The target was a STAS domain-containing protein from Desulfobacterales, and the sequence used may represent just one domain of it. The binding site lay across a helical surface, where small and branched hydrophobic side chains were bordered by polar and charged ones.

The target sequence: MAKARKNPSKKVIKPGQEIISSRADNLRKALYKTSEEGVKDLFLDFAEVKTVDPVGLAVIIAAHNTLKNAGGKLTLINVSDEFFNLFRTMQLDRHVELQQIAKTPSR

The starting binder, a nanobody of 114 residues: QVQLVETGGGLVQPGGSLRLSCTASGFISKDDPETWYRQAPGKQRELVAVIVPGIGLKNYTDSVRGRFTISRDNTKNMVYLQMNSLKPEDTAVYYCNVGFRLSWGQGTQVTVSS

The two are predicted to dock like this:
């Protein structure tokens, strides 16, 4: 019944399938809450993400800046090849750590 | 602490133009996104435009795309929203924000009326 509490300095957020303008307020509030909780290692899990629009990217960058200024770090995990290439083209990888999904042979 | 002051609103006829300014004081990362929102009477605040300095990202909500332009003057720490071809549905209080902070300035009223 009782669930073991995770290390409060580390947290994983799963944003769902869409990181877009219509969902930006909820994501922003969740990211702000992690800053208030003293989270230092924040992971944003891209495993189910299908769509990211420019507003969603801006929220991710704002979270990175907030965590960096507080001595923490934002890491994007399970990033698909498509999103990895997009984010490198935008030079997001120079600011935020990206970790790709382990590659699986196509077939 | 960051303090934001919006200016440049006013009364304008349809088809007219206005330029809004956002003055920010305090520490702001050069890579922080900067945004404009608007809130019409009886409606929720909605995002209008975003700029992320340093990576060249700009984007707009569909209803203003092609008519509004967001820009930043890094030397003055100012953000602008150039609004052209204004329509009555653009009538709202306009707010700027930096870094998606949860606090808001007073905003500036834009009224488009024939």

All structures and binding effects described here were predicted by computer, and none was measured in an experiment. Residues are numbered sequentially along each chain, rather than by an antibody scheme.

At the start, all three binding loops met the target. In CDR1, Asp31 lay against target His95, Asp32 hydrogen-bonded to target Asn65, and Pro33 covered target Ala58, Ile61 and Ala62. In CDR2, Val52 met target Ala58, Ile55 met target Met90, and Leu57 and Asn59 rested on target Pro54. CDR3 placed Phe100 across target Arg28, Ala58, Val59 and Ala62, and Leu102 against target Tyr32. Framework Leu47 also touched target Val55.

The first variant, Asp32Leu, replaced the CDR1 aspartate that lay against target Asn65 and hydrogen-bonded to it. It ranked worse than the start, and the binder could not be placed reliably. Leucine is similar in size but has no polar tip, so the missing hydrogen bond was a plausible cause.

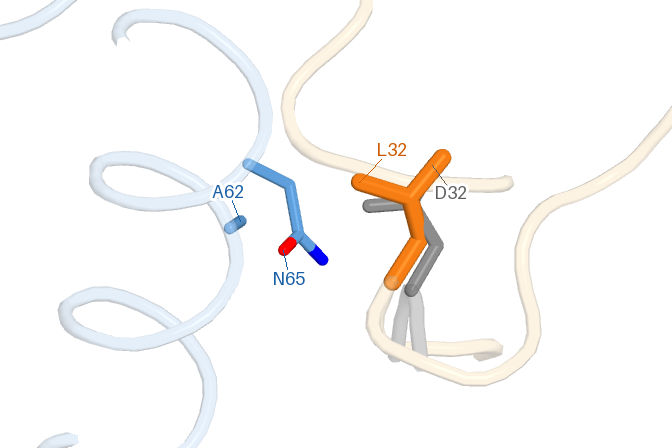
Asp32Leu overlaid on the earlier pose near target Ala62 and Asn65, with the old side chain gray, the new one orange and target residues blue. The close-ups each come from a single predicted structure, whose polar contacts are dashed; only those that persist from model to model count as bonds in the text.

Phe100Thr exchanged the CDR3 ring spanning target Arg28, Ala58, Val59 and Ala62 for a short, polar side chain. This variant ranked far worse. Its position on the target was uncertain, but threonine probably could not cover the same hydrophobic patch.

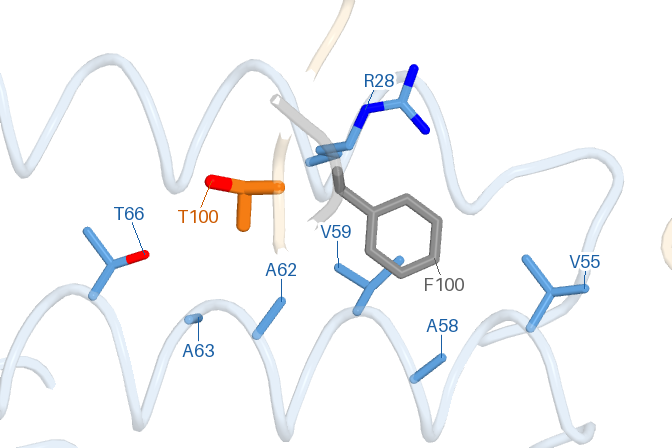
Phe100Thr with target Arg28, Ala58, Val59, Ala62 and their neighbors.

In CDR2, Leu57Tyr put an aromatic side chain where leucine had rested on target Pro54. The result ranked far worse, leaving the starting design in place. No dependable arrangement emerged, though the larger, stiffer tyrosine may have been hard to accommodate.

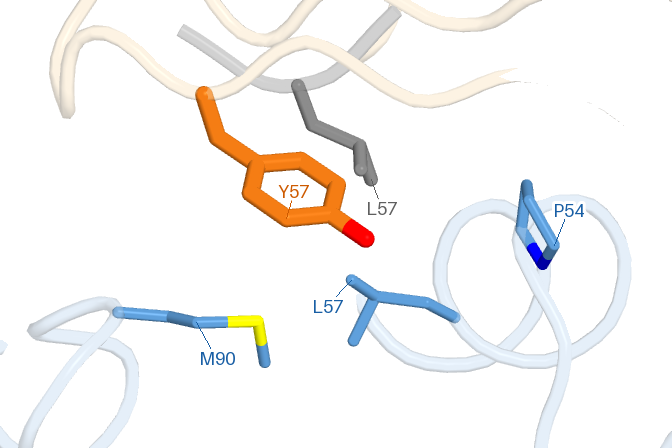
The binder's Leu57Tyr edit beside target Pro54, Leu57 and Met90.

Leu102Asp introduced a negative charge at the CDR3 position that had leaned on target Tyr32. It ranked better and became the best design so far. The aspartate had no consistent partner in this structure, so direct contacts did not explain the gain. Attraction to the nearby, positively charged target Arg28 was one possibility.

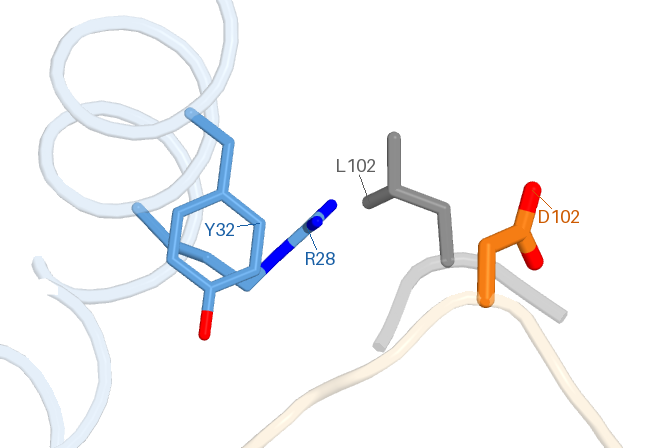
Leu102Asp near target Arg28 and Tyr32.

With Asp102 carried forward, Asp32Tyr/Phe100Tyr altered both the CDR1 hydrogen-bond partner of target Asn65 and the CDR3 ring over target Arg28, Ala58, Val59 and Ala62. The pair ranked far worse than the best design so far. It gave no trustworthy structure of the complex, and this variant alone could not separate the effects of the two tyrosines.

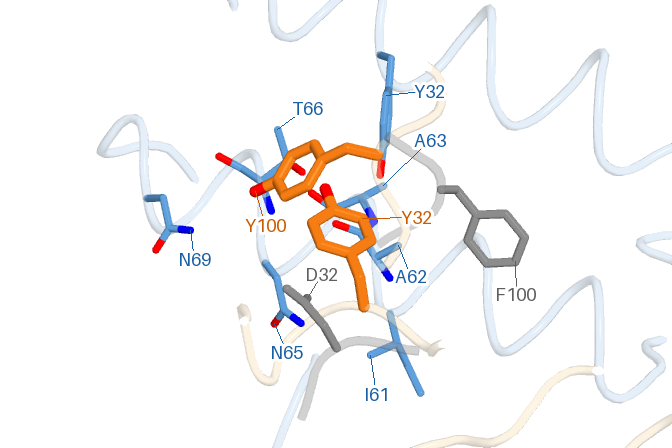
Asp32Tyr/Phe100Tyr overlaid on the earlier pose, with target residues including Tyr32, Ala62 and Asn65.

Lys30Ser/Asp31Ile changed neighboring CDR1 residues, a lysine with no lasting target contact and an aspartate that lay against target His95. This combination ranked better, and both edits were kept. Ser30 had no regular partner either, while Ile31 touched target Ile61, Asn65 and His95 and hydrogen-bonded to that asparagine through its own backbone. Binder Val52 lost contact with target Ala58. The broader packing of isoleucine may have helped, but neither edit was tested alone.

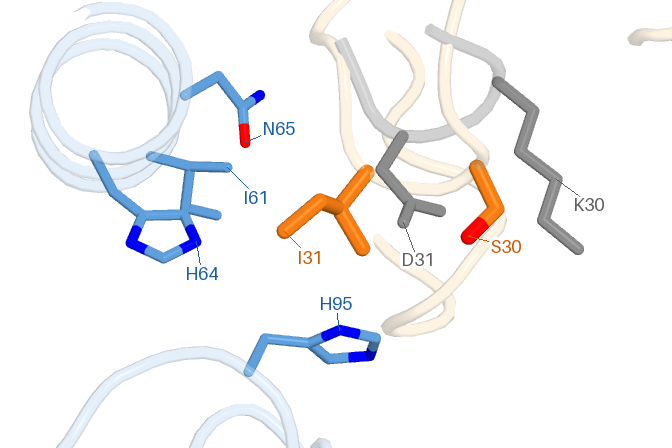
Lys30Ser/Asp31Ile with target Ile61, His64, Asn65 and His95.

Next, Asp32Ser/Gly99Ile shortened the CDR1 residue bonded to target Asn65 and enlarged a CDR3 glycine that only grazed target Ala62. Together they ranked far worse, and the binder's placement was unresolved. Serine might have fallen short of the asparagine, or the branched isoleucine might have fitted poorly beside the helix.

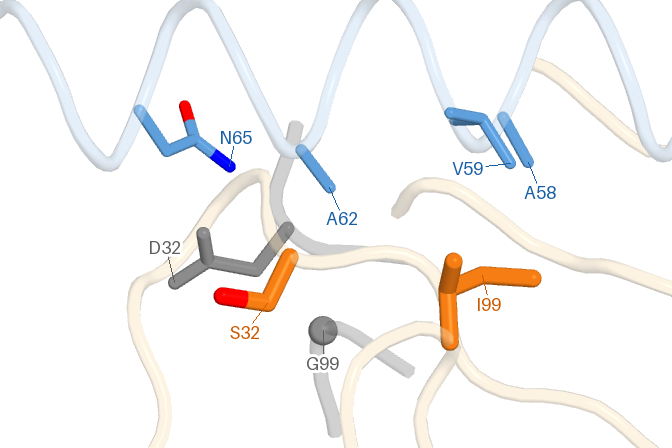
Asp32Ser/Gly99Ile near target Ala58, Val59, Ala62 and Asn65.

Phe100Asp put an acid in place of the CDR3 ring, which now sat on target Ala58, Val59 and Ala62. The design ranked far worse. Aspartate formed a salt bridge with target Arg28 but left the hydrophobic patch, and binder Leu57 lost a contact it had acquired with target Met90. Pairing the charges apparently could not make up for the ring's packing.

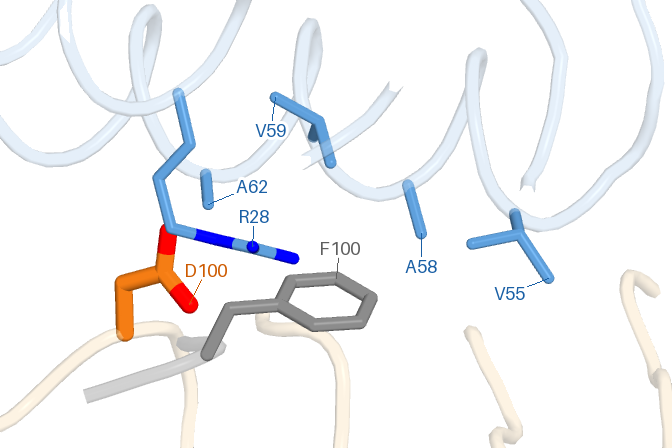
Phe100Asp with target Arg28, Val55, Ala58, Val59 and Ala62.

Asp32Tyr, now on its own, replaced the CDR1 carboxylate that hydrogen-bonded to target Asn65. It ranked far worse and yielded no reliable view of the interface. Tyrosine can form hydrogen bonds, but its hydroxyl sits at the end of a bulky ring, probably too far out to stand in for aspartate.

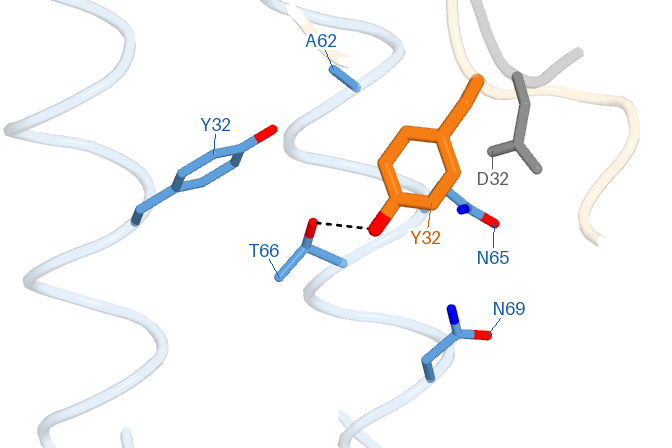
The binder's Asp32Tyr edit near target Tyr32, Ala62, Asn65, Thr66 and Asn69.

Gly99Gln added a long amide side chain where the CDR3 glycine had brushed target Ala62. Against the best design so far, it ranked far worse. Glutamine touched target Ala58 and Ile61 and hydrogen-bonded to the backbone of that alanine, while its own backbone bonded to target Asn65. However, the binder as a whole sat differently, suggesting that glutamine did not fit the earlier arrangement.

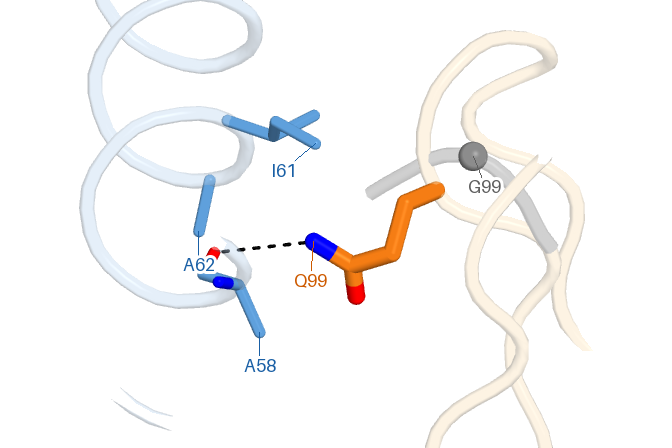
Gly99Gln with target Ala58, Ile61 and Ala62, the earlier binder superimposed on the new pose.

Phe100Tyr added a hydroxyl to the CDR3 ring lying over target Ala58, Val59 and Ala62. This variant ranked far worse. Tyrosine kept those partners and also reached target Arg28, while binder Leu57 parted from target Met90. The contacts did not readily explain so large a drop, although burying a polar hydroxyl on this surface may have been costly.

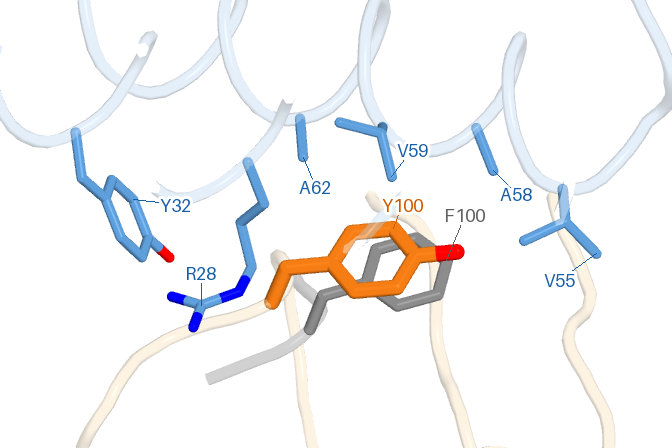
Phe100Tyr among target Arg28, Tyr32, Val55, Ala58, Val59 and Ala62.

Asp32Leu was then tried on the updated design, again removing the CDR1 side chain bonded to target Asn65. It ranked worse here too. Leucine rested on the asparagine without a hydrogen bond, and binder Ser29 supplied one instead. Binder Val52 regained target Ala58, and binder Leu57 lost target Met90. These adjustments seemingly did not replace what aspartate had provided.

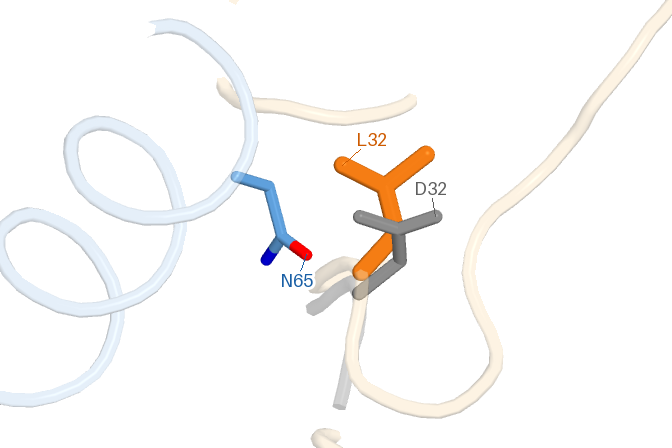
Asp32Leu beside target Asn65.

Gly99Asn placed a short amide at the CDR3 position that had only skimmed target Ala62. It ranked far better and was carried forward as the best design so far. Asparagine settled against that alanine, hydrogen-bonded to target Asn65 and used its backbone to bond to target Tyr32. It probably had the reach to engage polar partners without the rearrangement seen with the longer glutamine. Binder Leu57 lost target Met90 here as well, suggesting that this contact was dispensable.

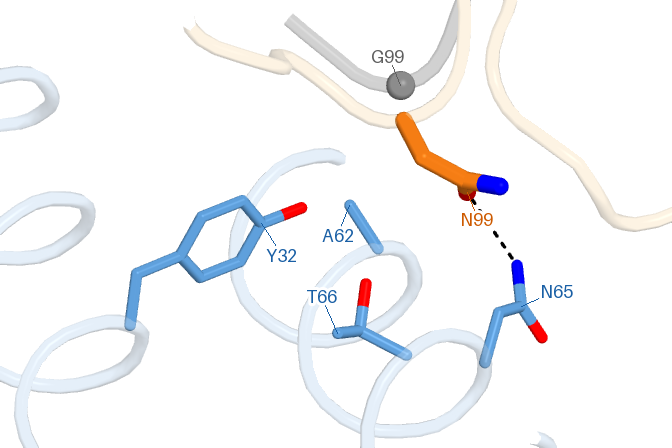
Gly99Asn with target Tyr32, Ala62, Asn65 and Thr66.

Leu57Tyr/Arg101Val changed the CDR2 leucine, which now touched Pro54 and Leu57 of the target, along with a CDR3 arginine that had no stable partner. The combination ranked far worse. Tyrosine kept the leucine's contacts, reached target Met90 and hydrogen-bonded to the backbone of target Pro54. Elsewhere, contacts present in the best design so far disappeared: binder Ile55 left target Ile61, and binder Asp102 lost its salt bridge to target Arg28. Those losses may have outweighed the local gains, and either edit could have contributed.

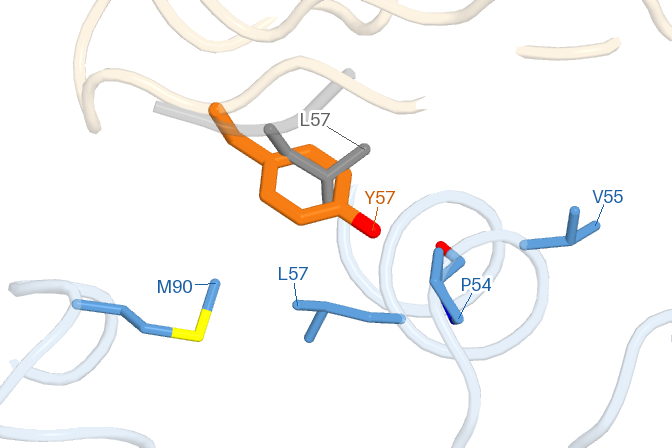
The binder's Leu57Tyr edit with target Pro54, Val55, Leu57 and Met90.

Asn99Thr replaced the CDR3 asparagine that touched target Ala62 and bonded to target Tyr32 and Asn65. With threonine, the design ranked far worse. The hydrogen bonds vanished, leaving only glancing contact with target Tyr32 and Ala62. Being small and polar was apparently not enough without the amide's reach and geometry.

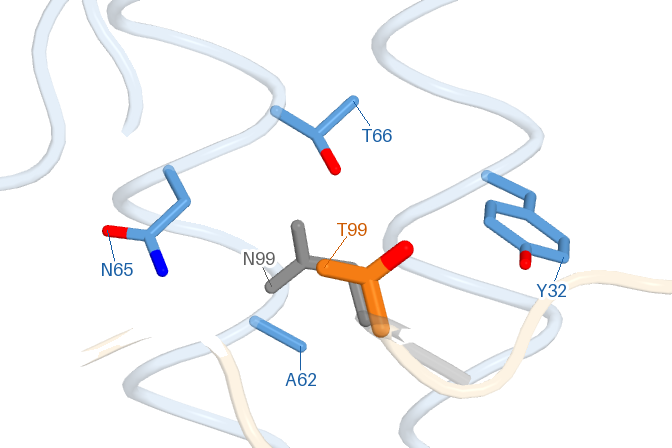
Asn99Thr near target Tyr32, Ala62, Asn65 and Thr66.

Leu57Arg brought a long, charged side chain to the CDR2 position nestled against target Pro54 and Leu57. It ranked far worse. Arginine hardly reached the proline, and binder Ile55 lost target Ile61, although binder Asn59 picked up target Val55. This nonpolar corner likely suited a compact hydrophobic residue better than a charge.

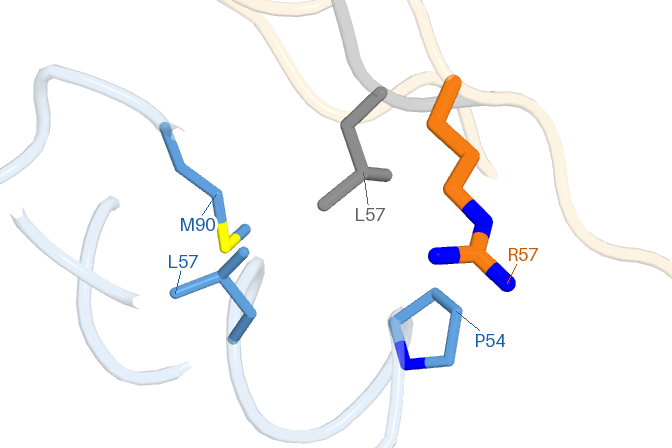
The binder's Leu57Arg edit beside target Pro54, Leu57 and Met90.

Leu57Phe/Phe100Trp enlarged both the CDR2 leucine on target Pro54 and Leu57 and the CDR3 phenylalanine on target Arg28, Ala58, Val59 and Ala62, whose backbone also bonded to that arginine. The pair ranked far worse. Phe57 kept target Pro54 but traded target Leu57 for Met90, while Trp100 retained the packing without the backbone hydrogen bond. Binder Asn99 gained hydrogen bonds to target Thr66 and the backbone of target Ala62, but binder Ile55 lost target Ile61. Extra bulk may have disturbed the fit, though the effect could not be assigned to either edit.

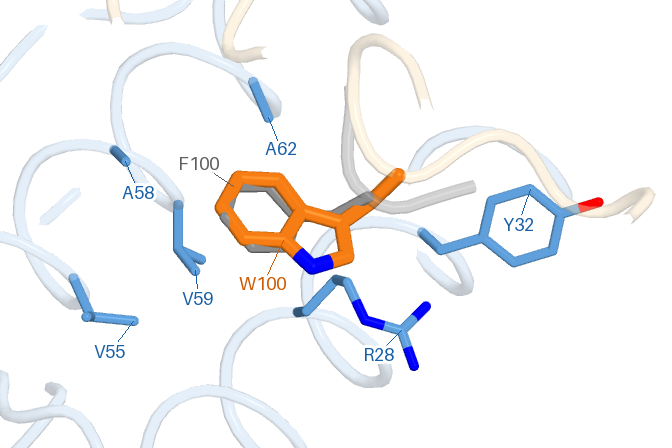
Phe100Trp with target Arg28, Tyr32, Val55, Ala58, Val59 and Ala62.

The best design overall carried Lys30Ser/Asp31Ile/Gly99Asn/Leu102Asp. It ranked far better than the start, and its interface was predicted with confidence.

Its sequence: QVQLVETGGGLVQPGGSLRLSCTASGFISSIDPETWYRQAPGKQRELVAVIVPGIGLKNYTDSVRGRFTISRDNTKNMVYLQMNSLKPEDTAVYYCNVNFRDSWGQGTQVTVSS

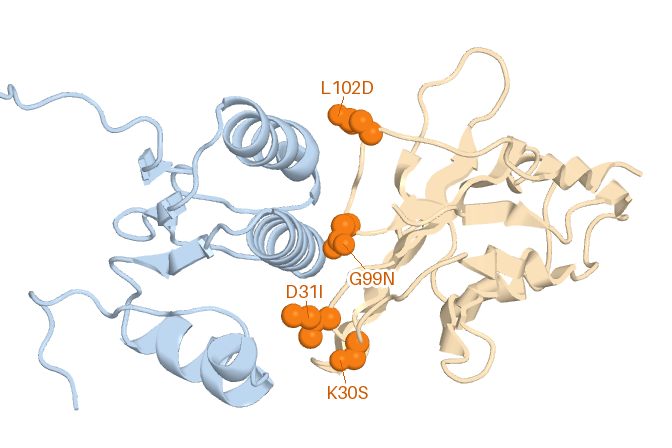
The final complex, with the target pale blue, the binder pale orange and side chains that differ from the start shown as orange spheres.

For this target, the predictions favored a closely fitted hydrophobic center. Binder Phe100 covered target Ala58, Val59 and Ala62, and binder Leu57 met target Pro54 and Leu57. Every variant that replaced either ranked far worse. The binder's Pro33, Leu47, Ile55 and Asn59 added further packing, but their preferences went untested.

Around that center, the predictions favored short polar side chains: binder Asp32 and Asn99 to hydrogen-bond with target Asn65, and binder Asp102, which paired with target Arg28 in the final structure. Ser30 and Ile31 were favored together, with the isoleucine against target His95 and its backbone bonded to target Asn65. For predicted binding, the things to avoid in the binder were leucine or tyrosine at position 32, an aromatic ring or arginine at 57, a longer or branched substitute for asparagine at 99, and the loss of the ring, or even an added hydroxyl, at 100.